Designing a minibinder against a YdhG-like domain-containing protein

The target is a YdhG-like domain-containing protein from Novosphingobium sp.

Target sequence: MEDAEARLEAALVKYLPGVAAIGRSAIKRLRGRFPACDALVYDNYQALAVSISPDGKTGSAFISVALYPRWITLFFLHGAGLSDPDGILAGSGAAVRSLRLARAEDLDHPAIRALVDAAEAAAILPDPAREGRLVMKSMSARQRPRRPE

Starting binder sequence: MEELKKIVEEAEERSEETEKLLEWLDSAFDSFDEEEFEEEPSEEDVEEVIDEVDIEDFLFFLFLNVKDEEEAIKYLKLYVEKADE

Here is the predicted structure of the unmutated complex.
Amino acid sequence: MEDAEARLEAALVKYLPGVAAIGRSAIKRLRGRFPACDALVYDNYQALAVSISPDGKTGSAFISVALYPRWITLFFLHGAGLSDPDGILAGSGAAVRSLRLARAEDLDHPAIRALVDAAEAAAILPDPAREGRLVMKSMSARQRPRRPE
Amino acid sequence: MEELKKIVEEAEERSEETEKLLEWLDSAFDSFDEEEFEEEPSEEDVEEVIDEVDIEDFLFFLFLNVKDEEEAIKYLKLYVEKADE
């Protein structure tokens, strides 16, 4: 059986150690927050992304974290409907809002926690007894270099 | 965005899931980060992905990797054409 954890770690180590550490910690924190949801991994051309999905479908996801060579984006995939009193979300479209993570601990920051709490409240979550899985959804053979020059 | 929706509908792929993904993709086109997209995927890079993923994962690929709506339209048309083979 393929070990999805080992494949995710292999993707993470392609990044600069600082970016990889933040991404690894953010992914662990999100999975720990939503243990009944699946974590869907997309190791794509531009970025390594991990989405939190209540049922394993890509379109059901409500949060995604994406590692780019120099930064990490936290996507609120239905973020337009979230209250953002501190004005920390970026984006102007009908659905998606985002912010950049400077540190994994940012997920514990009160304003960001409030956004994650609101996203959770708006999501259709699975039975708490469900055991979420780490799923490798796609992996591009050709990728943008993960470490900048 | 109307063209992307038309492509999905004509391919008989309309669903609650693909509608959500199209909405996400539309939100991405309004974003611009010059540093982020110094080098976009080539058509060859996109063709590799087309053979490996379903429509939902392909729309999400576009969301993550393609900032230009005209390019996204081109690639989605290519996806649908190859799915018919």
């Amino acid at each position: 059986m393929e070990d999805a954890e080992a494949r995710l770690e292999a993707a993470l180590v392609k990044y600069l150690p600082g970016v990889a550490a933040i991404g690894r910690s953010a992914i662990k924190r999100l999975r720990g927050r939503f243990p009944a949801c699946d974590a869907l991994v997309y190791d794509n051309y531009q970025a390594l992304a991990v989405s939190i999905s209540p049922d394993g479908k890509t379109g059901s996801a409500f949060i995604s974290v994406a590692l780019y060579p120099r930064w990490i984006t936290l996507f609120f995939l239905h973020g337009a409907g979230l209250s953002d009193p501190d004005g920390i979300l970026a984006g102007s479209g009908a659905a998606v809002r985002s912010l950049r993570l400077a540190r994994a601990e940012d997920l514990d920051h009160p304003a960001i926690r409030a956004l994650v709490d609101a996203a959770e409240a708006a999501a259709i979550l699975p039975d708490p007894a469900r055991e979420g899985r780490l799923v490798m959804k796609s992996m591009s053979a050709r990728q943008r270099p993960r470490r900048p020059e | 965005m109307e063209e992307l929706k038309k492509i999905v509908e004509e391919a008989e792929e309309r669903s609650e899931e693909t509608e959500k993904l199209l909405e996400w993709l539309d939100s991405a086109f309004d974003s611009f980060d010059e540093e982020e997209f110094e080098e976009e995927p080539s058509e060859e890079d996109v063709e590799e992905v087309i053979d490996e993923v379903d429509i939902e994962d392909f729309l999400f690929f576009l969301f993550l990797n393609v900032k230009d709506e005209e390019e996204a339209i081109k690639y989605l048309k290519l996806y649908v054409e190859k799915a018919d083979e």

Every structure and binding outcome here is a computational prediction, not a measurement.

1. Q: Is the F37Q/F60L variant predicted to enhance binding to the target? A: No, it greatly reduces predicted binding, so the starting binder remains the parent sequence. Binder loop residue F37 rests against target Q46, whereas glutamine only grazes Q46 and Y68. In helix 4, L60 still meets target Y42 and T58. Both changes remove an aromatic ring, and either loss could be responsible.

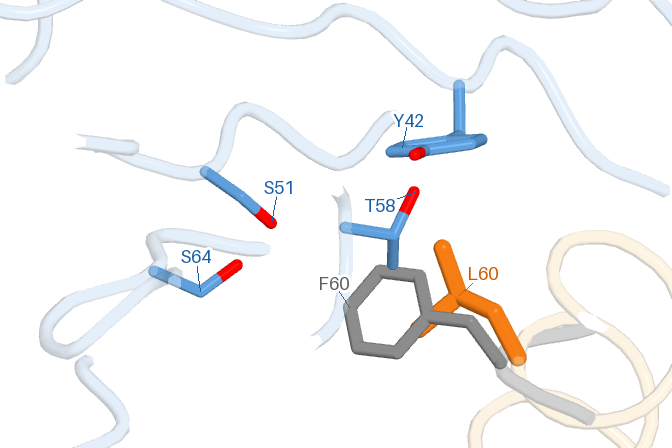
F60L beside target Y42, S51, T58 and S64, with the old side chain gray, the new one orange and target residues blue. Each close-up shows one of several predicted models, with close polar atoms joined by dashes; some don't hold up in repeat predictions, and the text doesn't count them.

2. Q: Is F60Y/L64M a weaker or stronger partner than the parent sequence? A: Weaker, the prediction suggests, and neither change is kept. Y60 retains the ring's contacts and adds a hydrogen bond to target S51. Also in helix 4, L64 sits against target A49, while the more flexible methionine only brushes the area. Looser packing may outweigh the new bond.

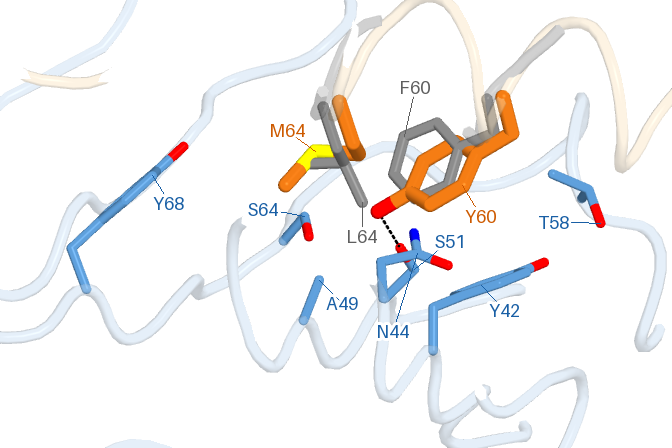
F60Y and L64M among target Y42, N44, A49, S51 and T58.

3. Q: Does E36Q/E48R disrupt the modelled association? A: No, it is essentially unaffected, and the parent sequence stays. In the binder's loop, Q36 preserves contact with target Y68 and W71 and a backbone hydrogen bond to R144, and gains a hydrogen bond to Y68. In helix 3, R48 loses glutamate's bond to the target A141 backbone. These effects may cancel, or both may be minor.

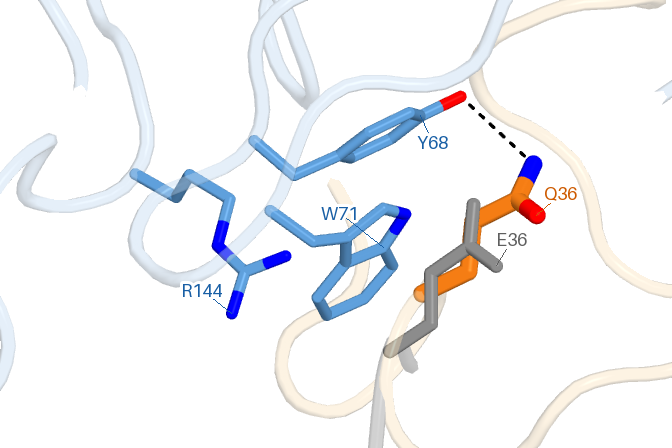
E36Q with target Y68, W71 and R144.

4. Q: Could you check whether F37I/P41S gives the target a stronger predicted partner? A: No, a much weaker one, so both changes are dropped. I37 still lies against target Q46, but S41 largely gives up proline's contact with target Y45. Serine also frees a backbone that proline restrains, so the binder's loop may suffer from added flexibility, the missing aromatic ring, or both.

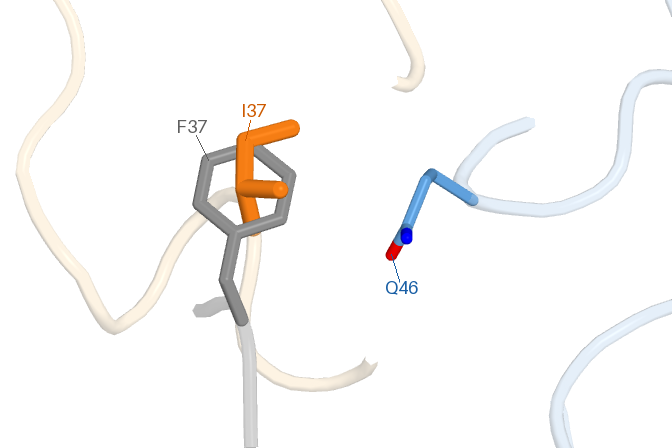
F37I beside target Q46.

5. Q: Does D45L/N65Q enhance predicted binding? A: No, it reduces it, and the parent sequence stands. In helix 3, leucine keeps aspartate's contacts with target Y45 and R142 but cannot form its salt bridge to R142. In helix 4, the longer Q65 still bonds to the target Q46 backbone but loses the hydrogen bond to N44. Either missing polar interaction could explain the decline.

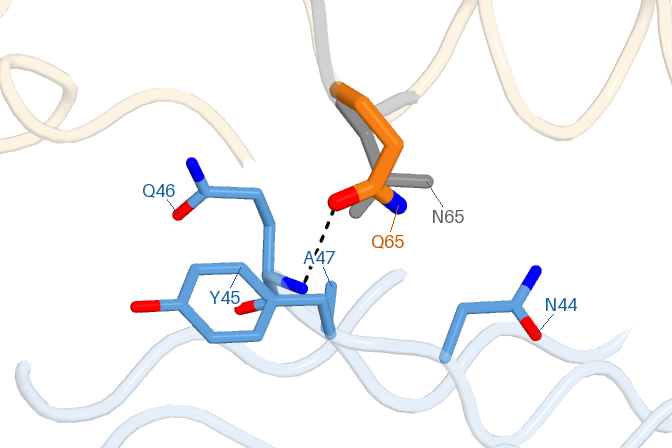
N65Q near target N44, Y45, Q46 and A47.

6. Q: Is E23K/S27D a weaker or stronger partner in the prediction? A: Apparently neither, and the pair is not adopted. Both positions lie in helix 2. K23 loses glutamate's contact with target A95, while D27 reproduces serine's hydrogen bonds to the backbone of target A94, A95 and V96. Either short oxygen-bearing side chain seems to suit this loop.

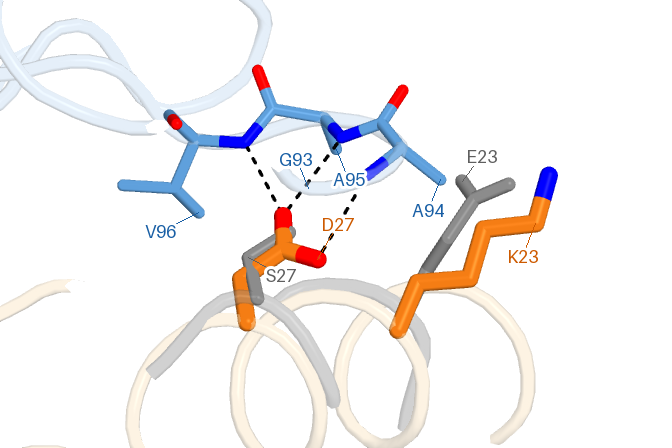
S27D and E23K beside target G93, A94, A95 and V96.

7. Q: Is E17S/E23L predicted to disrupt association? A: No, it is about the same, and the parent sequence is retained. In helix 2, E17 touches target K57 and G59 and hydrogen-bonds to S60; the shorter serine hardly reaches them. L23 only skims target A95. A new bond from binder E56 to the target G59 backbone may compensate, or the lost contacts may matter little.

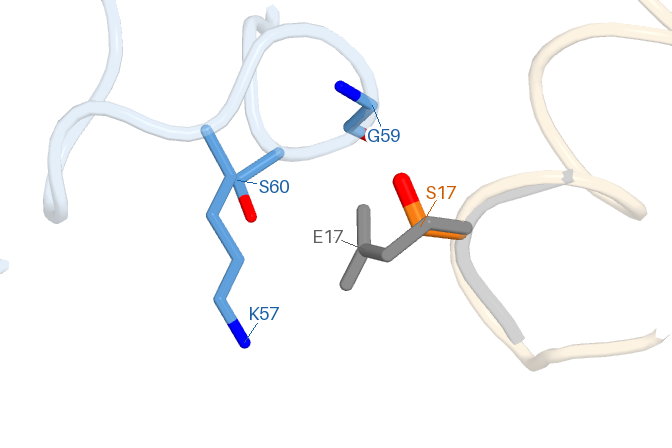
E17S near target K57, G59 and S60.

8. Q: Would E23D/E40R give the target a stronger partner? A: No, an equivalent one by prediction, so neither change carries forward. The shorter D23 makes little contact with target A95. Binder loop residue 40, previously marginal, hydrogen-bonds to target Y45 as arginine. That bond uses the binder's backbone, so it says little about the value of a positive charge here.

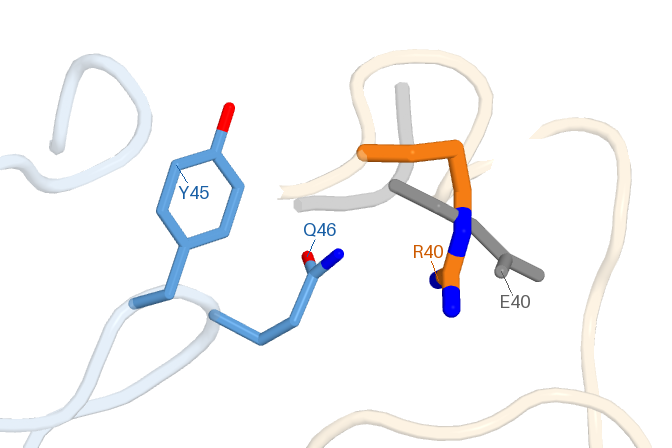
E40R beside target Y45 and Q46.

9. Q: Does E2S/F61Y enhance modelled binding? A: Yes, it does, and this variant becomes the parent sequence. Position 2 has no stable target contact before or after. In helix 4, Y61 lies against target N44 just as phenylalanine does. A hydroxyl might suit these polar surroundings, but the contacts do not explain the gain, and neither change is tested alone.

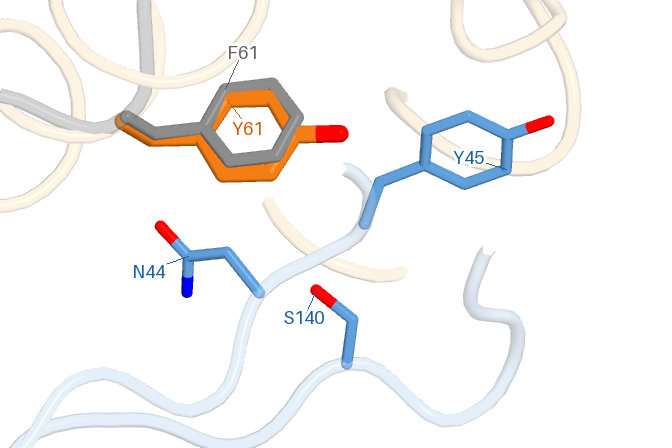
F61Y with target N44, Y45 and S140.

10. Q: Is S27E/F37Y a weaker or stronger partner? A: Weaker, according to the prediction, and the pair is discarded. E27 keeps the backbone bonds to target A94, A95 and V96, and Y37 still meets target Q46. However, binder W24 loses target A61, and binder F63 loses V96. Glutamate, longer than serine or aspartate, may displace this loop, though the tyrosine could also contribute.

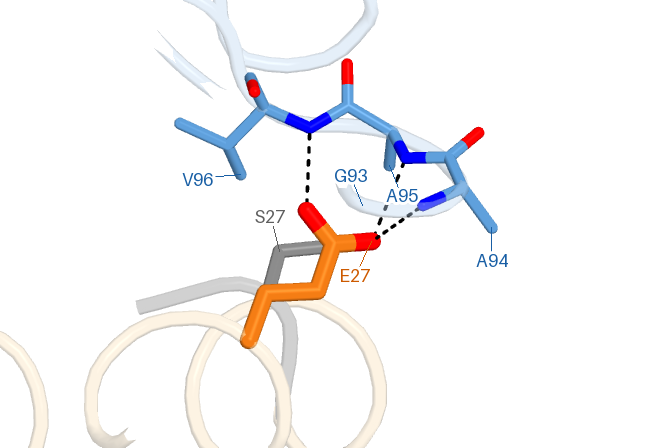
S27E against target G93, A94, A95 and V96.

11. Q: Does P41I/F60Y disrupt the predicted association? A: Yes, it does, so the parent sequence stays. I41 maintains contact with target Y45 but lacks proline's backbone restraint. Y60 keeps target Y42 and T58 and adds hydrogen bonds to S51 and S64. The contacts alone do not explain the loss; burying a hydroxyl may cost more than those bonds repay.

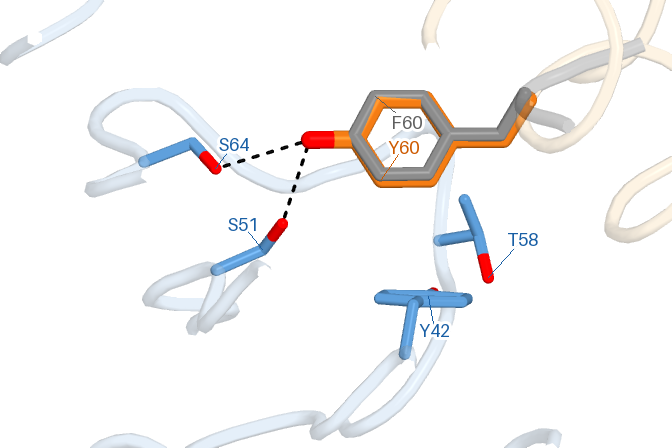
F60Y among target Y42, S51, T58 and S64.

12. Q: Could you check whether W24Q/S27D gives a stronger predicted partner? A: Yes, a stronger one, and it becomes the parent sequence. In helix 2, W24 spans target G59, A61, L77, H78 and V96; the smaller glutamine keeps only L77 and V96. D27 preserves the backbone bonds, and binder E17 gains a salt bridge to target K57, though it also nears the like-charged D55. Removing bulk may let the helix settle better. The neutral step 6, which includes S27D, points toward W24Q without isolating it.

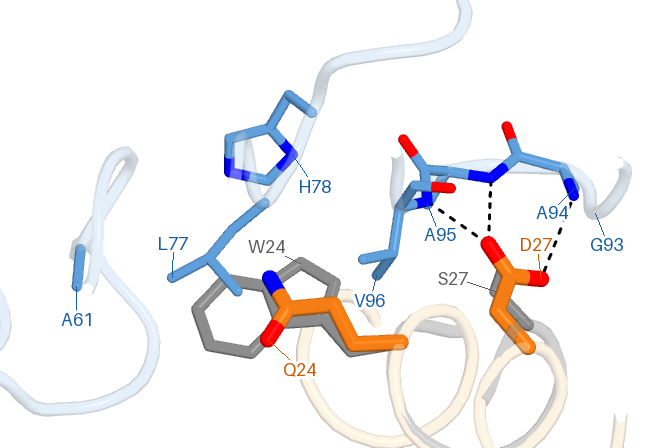
W24Q and S27D with target A61, L77, H78 and the G93 to V96 loop.

13. Q: Is Q24L/N65Y expected to enhance binding? A: No, predicted binding falls sharply, and both changes are rejected. L24 touches target L77 and V96, as glutamine does. N65 hydrogen-bonds to the backbone of target Y45 and Q46, whereas the bulky tyrosine bonds to A47 instead. Together with step 5, this suggests that this target loop prefers a compact amide, although leucine may share the blame.

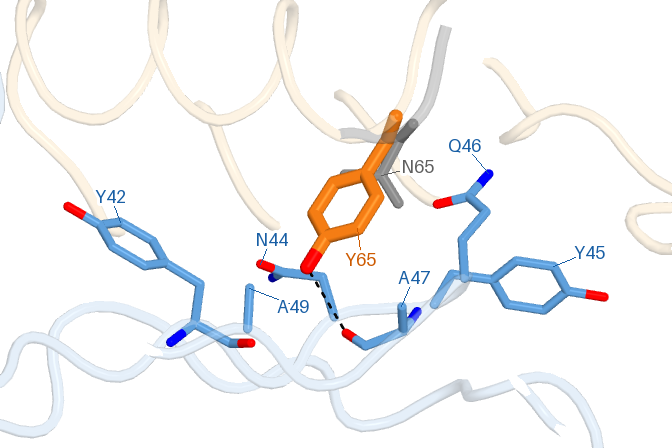
N65Y beside target N44, Y45, Q46 and A47.

14. Q: Is F60K/F63Q a weaker or stronger modelled partner? A: Weaker, it appears, and the parent sequence is unchanged. K60 still reaches target Y42 and T58 but puts a charge where a nonpolar ring was. F63, also in helix 4, nestles against target F75, L77 and V96, while glutamine only grazes L77. Leaving that hydrophobic patch poorly covered is a plausible cost.

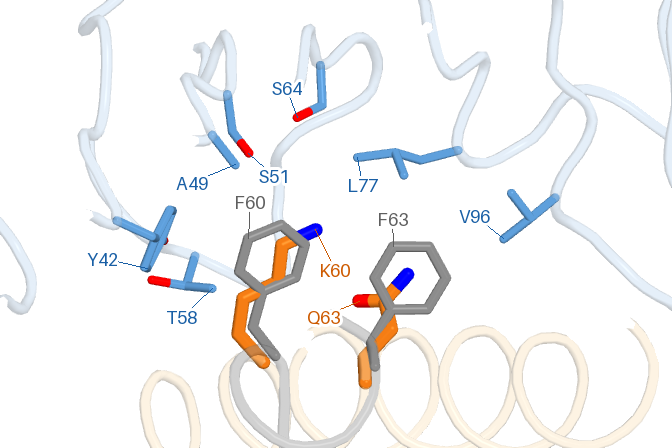
F60K and F63Q near target Y42, T58, L77 and V96.

15. Q: Does K20H/Y61N disrupt association in the prediction? A: Yes, severely, so neither change is kept. In helix 2, H20 retains lysine's contact with target H78 and adds a hydrogen bond. N61 replaces the ring's packing against target N44 with another hydrogen bond. Since phenylalanine and tyrosine both serve at 61, a broad ring may matter more than that bond, though K20H is not ruled out.

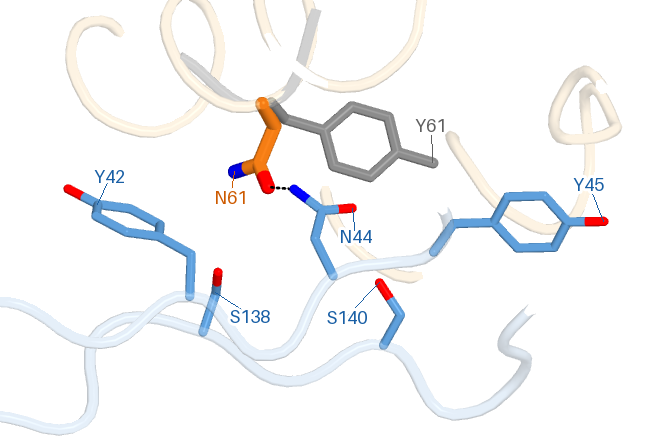
Y61N with target Y42, N44, Y45, S138 and S140.

16. Q: Would R14K/D33P give the target a stronger predicted partner? A: No, a comparable one, and the parent sequence remains. Binder position 14 makes no lasting target contact as either residue. In the binder's loop, proline removes the salt bridge from D33 to target R100. That bridge appears dispensable, unless small gains elsewhere, such as binder N65 bonding to target N44, offset it.

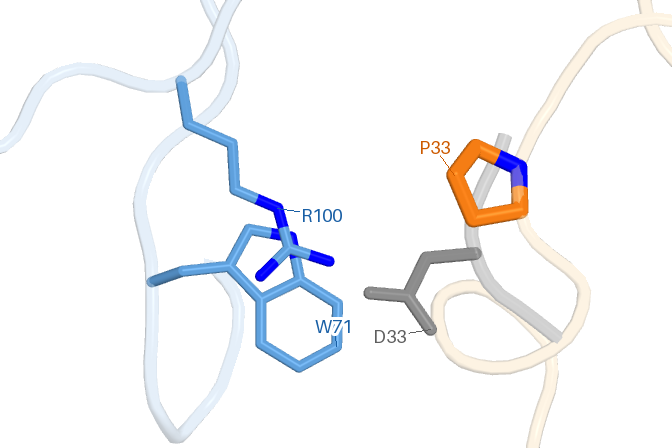
D33P near target W71 and R100.

17. Q: Does L21P/E23G enhance predicted binding? A: No, it greatly reduces it, and the pair is dropped. In the parent sequence, L21 contacts target T58 and G59, and E23 contacts A94 and A95. The variant cannot be placed reliably on the target, so its contacts are unknown. Proline and glycine both tend to destabilize helices and may undermine helix 2.

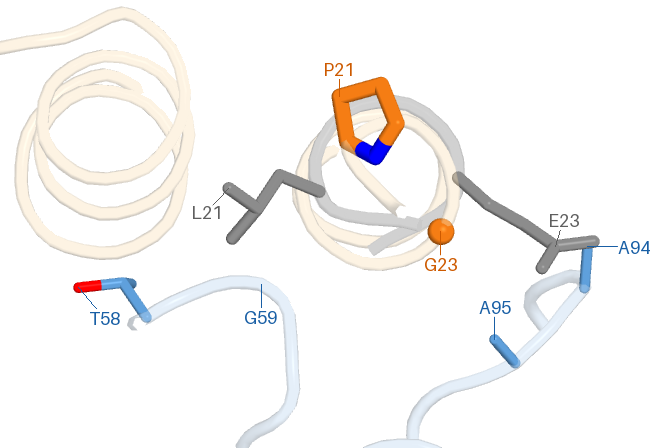
E23G and L21P with target T58, G59, A94 and A95.

18. Q: Is L21H/F60Y predicted to be a weaker or stronger partner? A: Much weaker, it appears, so the parent sequence stands. H21 keeps target T58 and G59 and bonds to the G59 backbone, while Y60 again bonds to target S51 and S64. Binder E17, however, loses its salt bridge to target K57. Both changes make a nonpolar contact more polar, perhaps unfavorably. F60Y accompanies a predicted loss with three different companions, which casts suspicion on it.

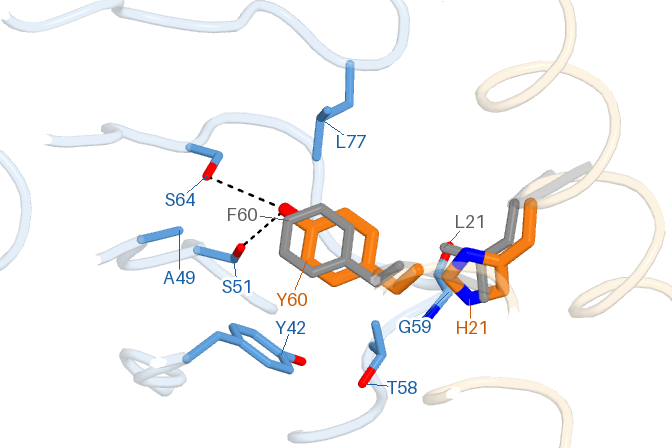
F60Y and L21H near target Y42, S51, T58, G59 and S64.

19. Q: Does D30E/E38P disrupt the modelled association? A: No, association is promoted, and both changes are kept. Neither original residue holds a steady target contact. E30, in helix 2, just brushes target G93, and P38, in the loop, just brushes R144. Neighboring binder E39 gains a hydrogen bond to target Y45. Proline may brace the loop in a useful shape, but the direct contacts explain little and neither change is isolated.

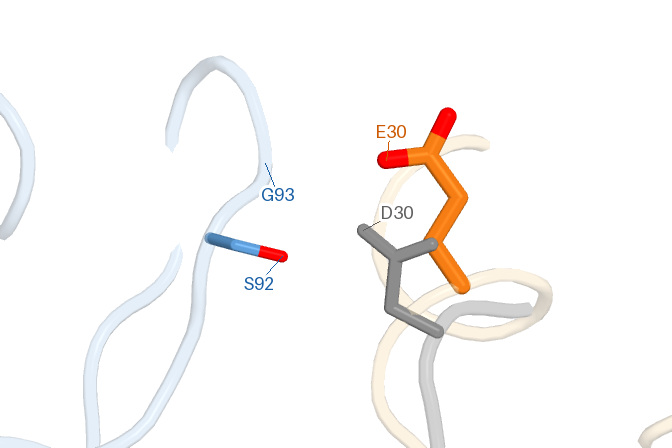
D30E beside target S92 and G93.

The best design overall comes from step 19. It carries E2S, W24Q, S27D, D30E, E38P and F61Y, and is predicted to bind far better than the starting binder, with a confidently modelled interface.

Final binder sequence: MSELKKIVEEAEERSEETEKLLEQLDDAFESFDEEEFPEEPSEEDVEEVIDEVDIEDFLFYLFLNVKDEEEAIKYLKLYVEKADE

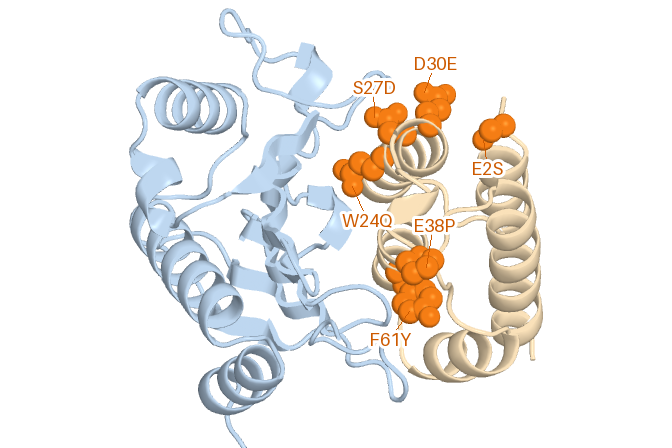
The final complex, with the target pale blue, the binder pale orange and side chains that differ from the start as orange spheres.

What does this target want from a binder? Because the changes come in pairs, preferences at single positions remain inferences. In helix 4, the predictions favor phenylalanine at 60 against target Y42 and T58, and at 63 against F75, L77 and V96. They also favor an aromatic ring at 61 beside target N44, leucine at 64 against A49, and a compact asparagine at 65 for the Y45 and Q46 backbone.

In helix 2, they favor leucine at 21 against target T58 and G59, glutamine at 24, and a short hydrogen-bond acceptor at 27 for the backbone of target A94 to V96. In the binder's loop, they favor F37 against target Q46, Y68 and W71, with prolines at 38 and 41. Acidic binder residues at 45 and 57 pair with target R142 and K137, though 57 is never varied. Positions 14, 17, 33 and 40 appear tolerant, as does 23 apart from the glycine variant.

The predictions argue against helix-breaking residues in helix 2, longer side chains at 27 or 65, and trading the aromatic or nonpolar contacts at 21, 60, 61 and 63 for extra hydrogen bonds or charge.